The target, a bacterial DUF1697 domain-containing protein, has this sequence: MQQYIAFLRAINVGGRTVKMDFLRKHFEESGFSSVETMIASGNVIFETDSRDAEALERRIERDLQQLLGYAVATFIRTPSELANILANNPFTFDAPDSEESSLYIAFLPAAPGAEAMEGILASRTMGTELLVRDREIFCLFRKKMTESGFSGARLENAIGMPMTMRNINTVRKLAVRYAAPPTGETQ

The starting design is a minibinder of 65 residues: NSPNSLYKTIDRRTITPEQAEALKRRVEPLGETSSGTSFHYSGDILYVLDKRGDPVLRTVRRRRQ

The predicted pose of the binder on its target:
């Protein structure tokens, strides 16, 4: 059994709210085990025997489309991957100490090539910094994201692939809860 | 009727070691991969550096046609 976290893009569309219990039941009925939702319905933790993350994403997206009637881009990571993503945060040395600043992680389906990177470069604004590590974009906003001139939709168009963003604090909570030490850790 | 984007390999035969080092000092980091390839920029120009830190590709901002 491999544990995964699914980050669901825009699951609550058009003023609708997909309840956490409904989503959890759907994942259980789809054959996933140990299903939890965290913080909101957009973050689903589950276990399965499959190690093919790309196939899992396509399966989950297909099933959610059938269930909800609209597309839900899905980005899965293992707890170990989340821990590594956080360890490779490029802003830890240069992180702002201002309370107005915030740091987000944009999850991508694949690492950007040169053309997508050109789109990322062109999408910077005065109050934002965008740095890429493999298939994640670390997005630092010196103001609230809504006040920075940043548009996730514009960035998606510029890079030619979907993405979903989470505040780094959300990612940290998931990593702390699910990226447990090896079995046999003593306390 | 130009292509939507222009890409150009930096010709290592015409770049002196001093010119290559000056370029490396002028570029800012933008991203990197686990394979060791990195992306840097200066102004609106994107540069691709290999695992040794040598510039191997640059892009040119697309102009409307």
């Amino acid at each position: 059994m491999q544990q995964y976290i699914a980050f669901l893009r825009a699951i609550n569309v058009g003023g609708r709210t997909v309840k956490m219990d409904f989503l959890r039941k759907h994942f259980e009925e789809s054959g996933f085990s140990s299903v939890e939702t965290m913080i909101a319905s957009g973050n689903v933790i589950f276990e399965t025997d499959s190690r093919d993350a790309e196939a899992l994403e396509r399966r989950i997206e297909r099933d959610l489309q059938q269930l909800l009637g609209y597309a839900v881009a899905t980005f899965i990571r293992t707890p170990s991957e989340l821990a590594n993503i956080l360890a490779n945060n490029p802003f830890t040395f240069d992180a702002p100490d201002s309370e107005e600043s915030s740091l987000y992680i944009a999850f991508l389906p694949a690492a950007p090539g040169a053309e997508a990177m050109e789109g990322i470069l062109a999408s910077r604004t005065m109050g934002t910094e965008l740095l890429v590590r493999d298939r994640e974009i670390f997005c630092l906003f010196r103001k609230k994201m809504t006040e920075s001139g940043f548009s996730g939709a514009r960035l998606e168009n510029a890079i030619g692939m979907p993405m979903t963003m989470r505040n780094i604090n959300t990612v940290r909570k998931l990593a702390v809860r699910y990226a447990a030490p090896p079995t046999g850790e003593t306390q | 009727n130009s292509p939507n984007s222009l890409y150009k390999t930096i010709d290592r035969r015409t770049i002196t070691p001093e010119q290559a080092e000056a370029l490396k000092r002028r570029v800012e980091p933008l991203g990197e991969t686990s394979s060791g390839t990195s992306f840097h920029y200066s102004g609106d120009i994107l540069y691709v550096l290999d695992k040794r830190g040598d510039p191997v590709l640059r892009t040119v901002r697309r102009r409307r046609q």

The site comprises a target helix (A114 to A122), a strand (L130 to R133) and the loop residues R124 and D134. All target residues named here are numbered above 100, and lower numbers belong to the binder. None of these binders has been made or assayed, so structures and binding effects alike are predictions.

The binder's second strand pairs with the target through main-chain hydrogen bonds, L30 with V132 and E32 with V132 and D134. E32 also forms a salt bridge with R133, and S34 hydrogen-bonds to D134. L30, F39, Y41 and L46 together cover the helix around M117 and L121, with Y41 also hydrogen-bonding to R124. Each trial modifies the template, meaning the best design so far.

Trial 1 compares G43I+D44E+V60L with the starting template, and predicted binding is far worse. Loop residues G43 and D44 only graze target L121, while V60 has no stable contact. The variant cannot be placed reliably on the target. Glycine allows backbone angles that isoleucine resists, so loop strain is a possible cause.

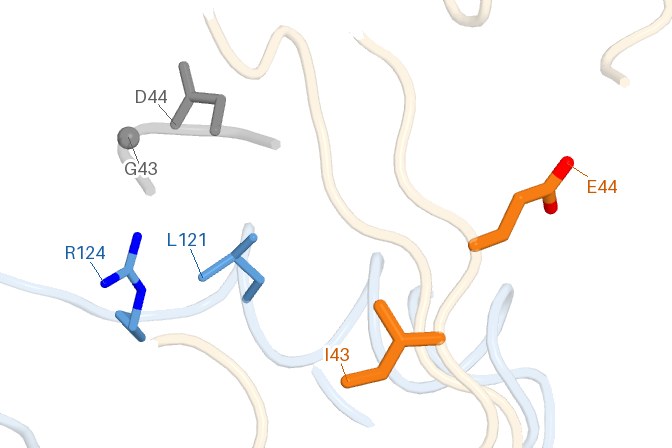
G43I and D44E near L121 and R124, overlaid on the template pose, with old side chains gray, new ones orange and target residues blue. Dashes in these pictures mark polar contacts in a single prediction; only those that persist from model to model count as bonds in the text.

With Y7F+F39Q+L46F in trial 2, binding is expected to decrease sharply. In the template, F39 rests on target M117, L46 lies against A114, M117 and E118, and Y7 skims the helix. No dependable binding mode remains. Polar glutamine may suit the methionine poorly, and a ring at position 46 may crowd the helix.

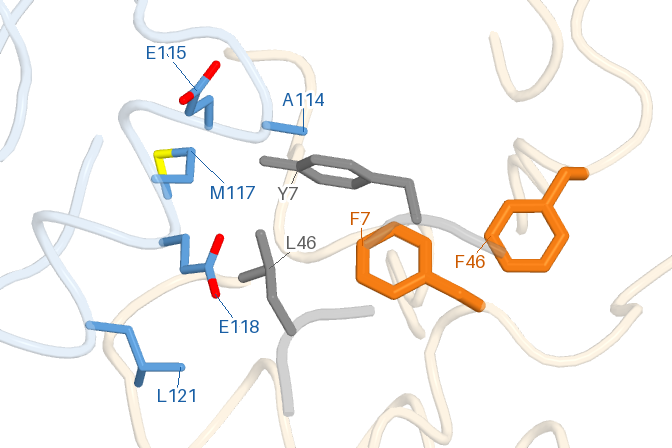
L46F and Y7F on the template pose, beside target A114, M117, E118 and L121.

In trial 3, predicted affinity for Y7F+E32D+Y41D goes down steeply. The model finds no convincing complex. Aspartate at 32 keeps the charge but has less reach toward target R133, while aspartate at 41 puts a charge where a ring covered L121. Either seems a likelier cause than the change at the lightly engaged Y7.

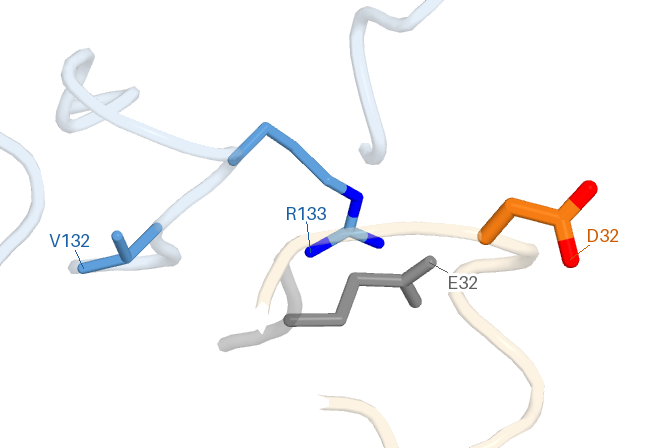
E32D on the template pose, with target V132 and R133.

Carrying Y41V+R61I+R62A in trial 4, the binder forms a much weaker predicted interaction than the template does. Its position becomes uncertain. Valine is probably too short to span target L121 and R124 as Y41 does. R61 only brushes E118 and R62 has no regular partner, though removing their charges could also matter.

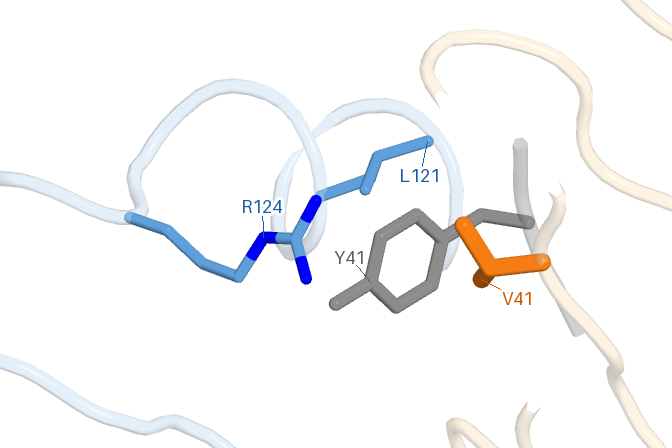
Y41V beside target L121 and R124.

The computed effect of P3R+S34R+F39Y, trial 5, is strongly negative. No reliable arrangement emerges. P3 makes no lasting contact, but the small S34 hydrogen-bonds to target D134, a geometry that arginine may not reproduce despite its complementary charge. F39Y also adds a hydroxyl to the ring that meets nonpolar M117.

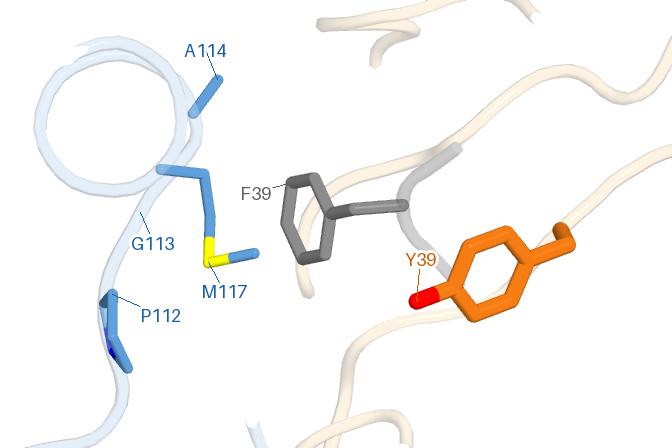
F39Y on the template pose, near target A114 and M117.

In trial 6, L30I+F39M+D44S is expected to lower affinity greatly. Template L30 contacts target M117 and L121, F39 contacts M117, and D44 is peripheral, whereas the variant has no well-defined placement. Positions 30 and 39 both stay hydrophobic, which suggests that shape matters too, unless the loop replacement is responsible.

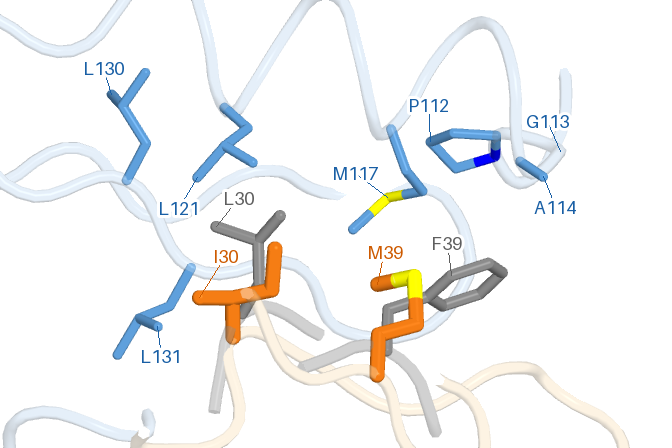
L30I and F39M on the template pose, facing target M117, L121 and L130.

Trial 7 sets T33K+S34H+R61V against the template, and modelled binding is far worse. T33 and R61 make only glancing contact with target D134 and E118, respectively. Disturbing the hydrogen bonds from S34 to D134 is a plausible cause, but there is no trustworthy variant complex to confirm it.

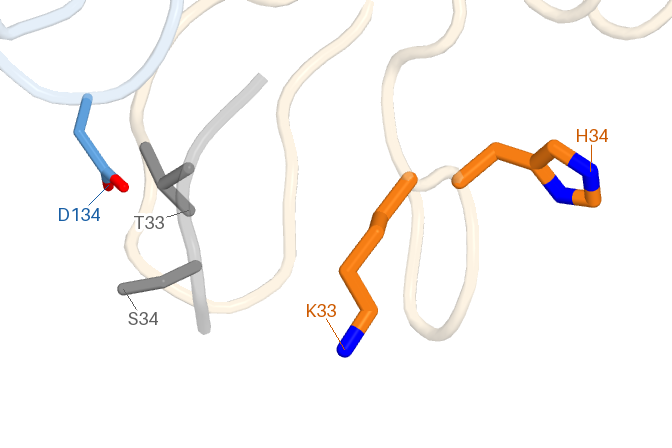
S34H and T33K on the template pose, next to target D134.

Once Y41D+T59H+V60N is introduced in trial 8, binding is expected to fall far below the template's. The binder's location is unresolved. T59 scarcely reaches target E118 and V60 has no stable partner, so suspicion again falls on exchanging the ring over L121 and R124 for a short carboxylate.

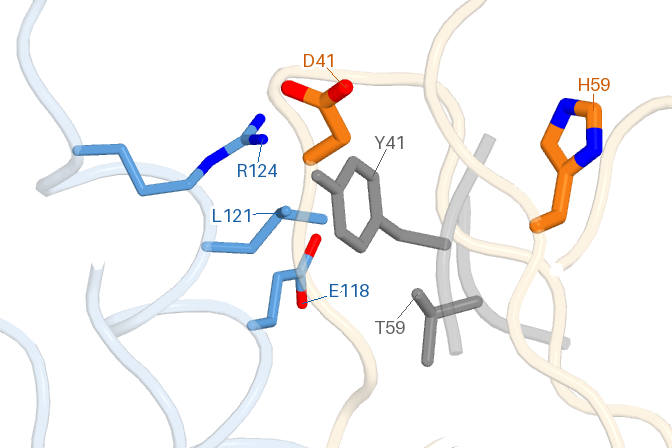
Y41D and T59H on the template pose, with target E118, L121 and R124.

Predicted affinity for L30V+F39I+L46M, trial 9, drops a long way. All three original side chains meet target M117, and the variant cannot be positioned with confidence. Valine and isoleucine are smaller than the residues they replace, and methionine is more flexible, so the patch may lose its fit while staying nonpolar.

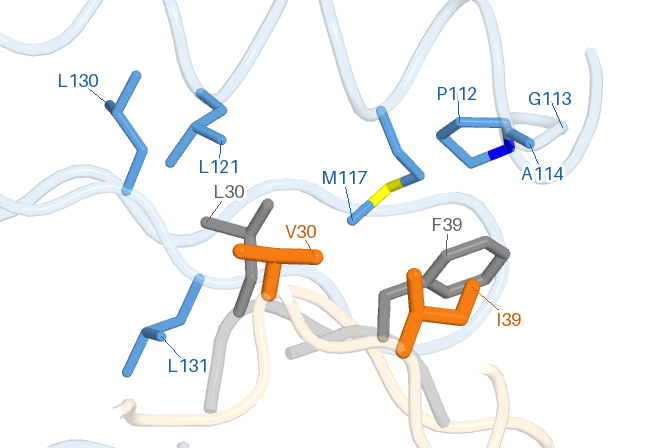
L30V and F39I on the template pose, around target M117 and L121.

Carrying R12E+Q19E+V27A in trial 10, the binder forms a stronger predicted interaction than the template does. None of these positions steadily touches the target before or after, although binder Y7 now settles against target E118. The direct contacts do not explain the gain, which might reflect the more negative charge or a subtle adjustment of the fold. This variant becomes the template.

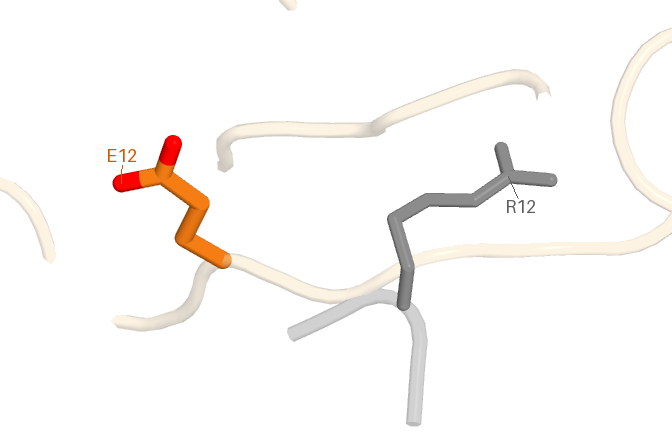
R12E, with the old binder overlaid on the new pose and no target residue near enough to draw.

In trial 11, the modelled effect of P29F+E32I+Y41F is severely negative. No credible complex is obtained. Isoleucine cannot keep the salt bridge from E32 to target R133, and phenylalanine lacks the hydroxyl that Y41 can offer R124. Replacing P29, which lightly touches L131, might also alter the pairing strand.

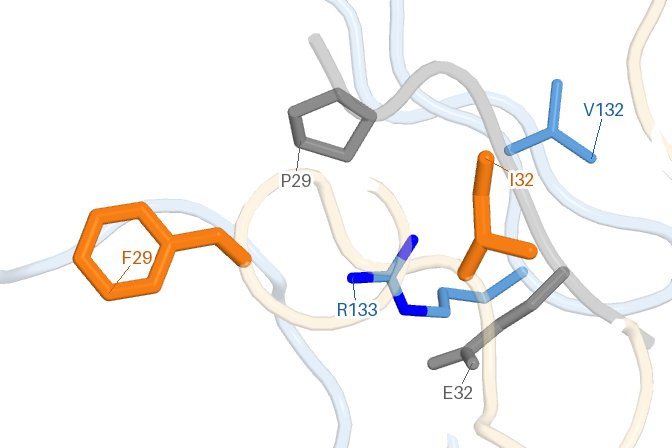
P29F and E32I on the template pose, alongside target V132 and R133.

In trial 12, T37V+V48E+P55S is expected to raise affinity greatly. Positions 37 and 55 still lack stable contacts, and E48 grazes target A114 just as V48 does. The new contacts lie elsewhere: binder L6 leans on target E118, and R61 forms a salt bridge with it. The replacements all sit in strands and may adjust how the sheet meets the helix, though none can be credited alone. All three are carried forward.

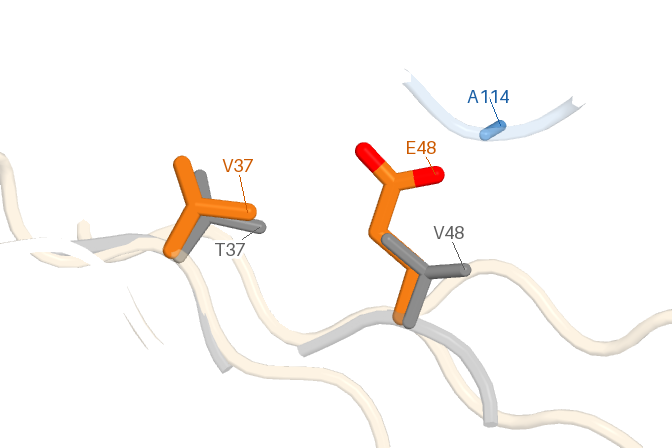
V48E and T37V, with target A114.

Trial 13 compares E28R+F39W+Y41W with this new template, and predicted binding is better. W39 retains the contacts that F39 by now makes with target A114 and M117. W41 still covers L121 and R124 but gives up the hydrogen bond to R124, which therefore appears dispensable here. Position 28 remains without a steady partner, while binder P29 gains contact with L131. The broader indole rings may cover the site more fully, although their contribution is not isolated. All three replacements join the template.

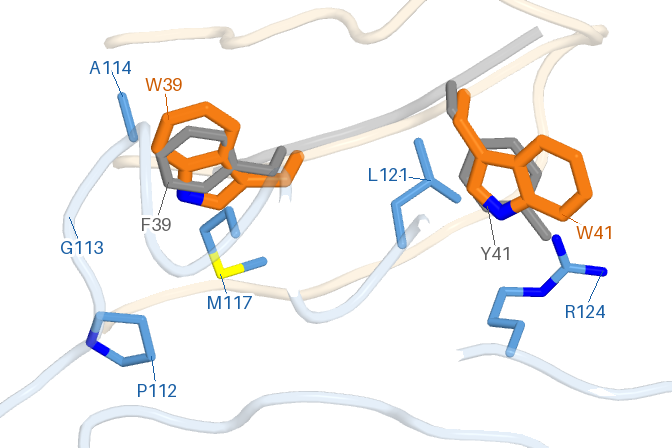
F39W and Y41W beside target A114, M117, L121 and R124.

With Y7F+L30A+R61K in trial 14, binding is expected to decrease greatly. A30 keeps its main-chain bond to target V132 but no longer reaches M117 or L121. F7 still touches E118, yet loses the backbone hydrogen bond to it and the contact with L121, and K61 fails to keep the E118 salt bridge. Binder L6 also leaves E118, and W39 leaves A114. Strand pairing apparently cannot make up for a loosened hold on the helix.

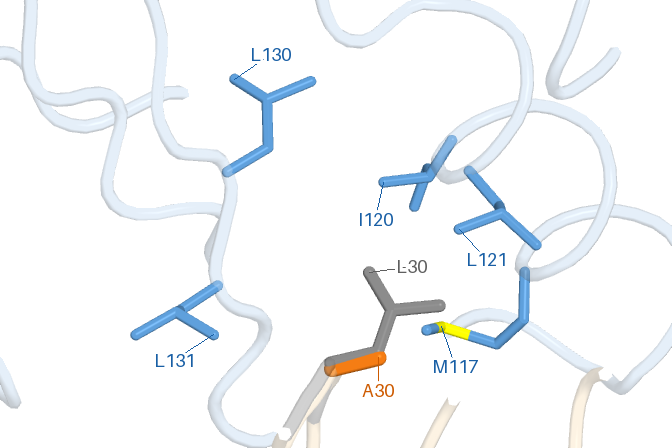
L30A among target M117, I120, L121, L130 and L131.

In trial 15, predicted affinity for S2P+L6F+L46A falls sharply. In the template, S2 skims target E115, L6 touches E118 and makes a backbone hydrogen bond with it, and L46 rests on E118 and L121. The variant has no settled binding mode. Alanine probably leaves a gap over the helix, while the other replacements may disturb the N-terminal loop.

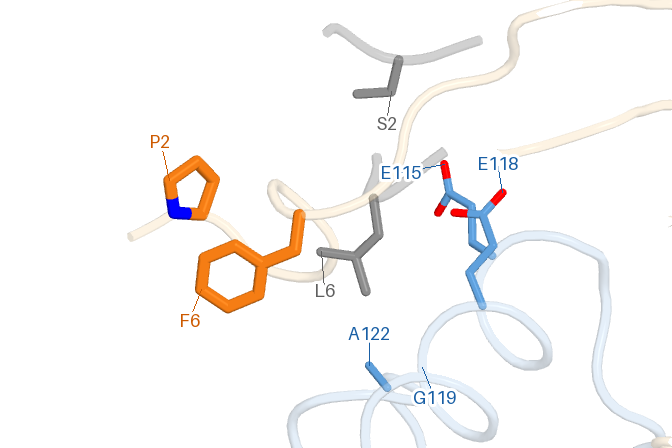
L6F and S2P near target E115, E118, G119 and A122.

Carrying S5A+L30I+E32Q in trial 16, the binder has a far weaker computed interaction. I30 preserves the contacts of leucine. Q32 keeps its main-chain bonds and still lies against target R133, but the neutral amide forms no salt bridge. A5 loses the contact of S5 with E115, L6 disengages from E118, and Y7 loses its backbone hydrogen bond there. The lost charge and the loosened N-terminal segment are both plausible causes.

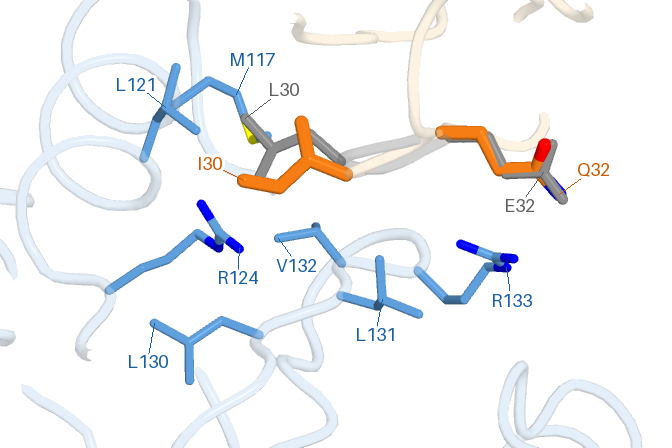
L30I and E32Q with target M117, L121, V132 and R133.

The predicted effect of L6I+E32K+L46V, trial 17, is strongly negative. K32 maintains strand pairing but places a positive charge beside target R133, where repulsion is likely. I6 loses E118, and Y7 loses both E118 and L121. The binder shifts, so that V46 adds M117 to its contacts, K8 meets E115, and V60 meets A114 and E118. These additions evidently do not offset the losses.

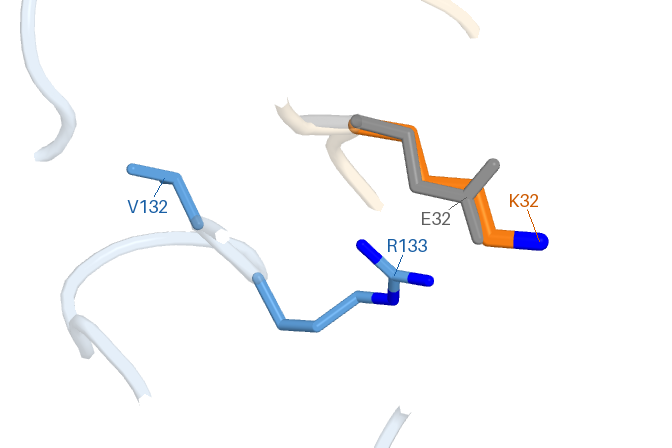
E32K beside target V132 and R133.

The best design overall is the template from trial 13, which carries R12E+Q19E+V27A+E28R+T37V+F39W+Y41W+V48E+P55S and is predicted to bind far better than the start, with a confidently modelled interface. Its sequence is: NSPNSLYKTIDERTITPEEAEALKRRARPLGETSSGVSWHWSGDILYELDKRGDSVLRTVRRRRQ

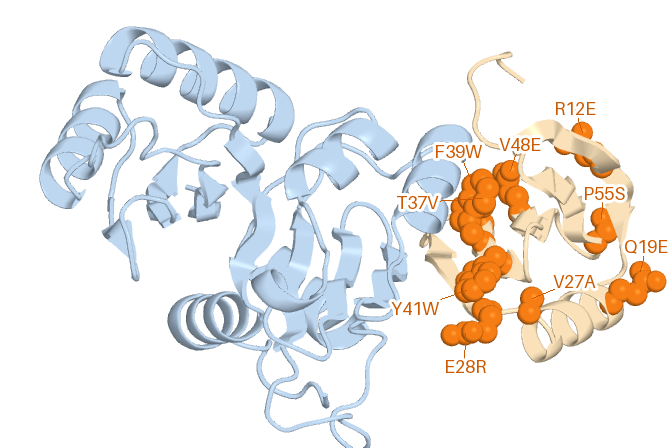
The final complex, with the target pale blue, the binder pale orange and side chains that differ from the start as orange spheres.

For this target, the predictions favor a binder that pairs with the strand while covering the neighboring helix. Because replacements always come in groups, the preferences at single positions are inferences. Along the strand, the favored residues are glutamate at 32 opposite target R133, a small hydrogen-bonding serine at 34 beside D134, and proline at 29 against L131. Over target A114, M117, L121 and R124, they are leucines at 30 and 46 and large aromatics at 39 and 41, both tryptophan in the best design. Target E118 is held by L6, Y7 and a salt bridge from R61, with S5 next to E115.

The predictions disfavor designs that shorten, neutralize or reverse the charged side chain at 32, put bulk at 34, shrink the hydrophobic patch or make it polar, or loosen the contacts around E118. Even conservative exchanges at the interface deserve caution, whereas positions with little or no target contact are worth exploring, since changes there can improve predicted binding indirectly.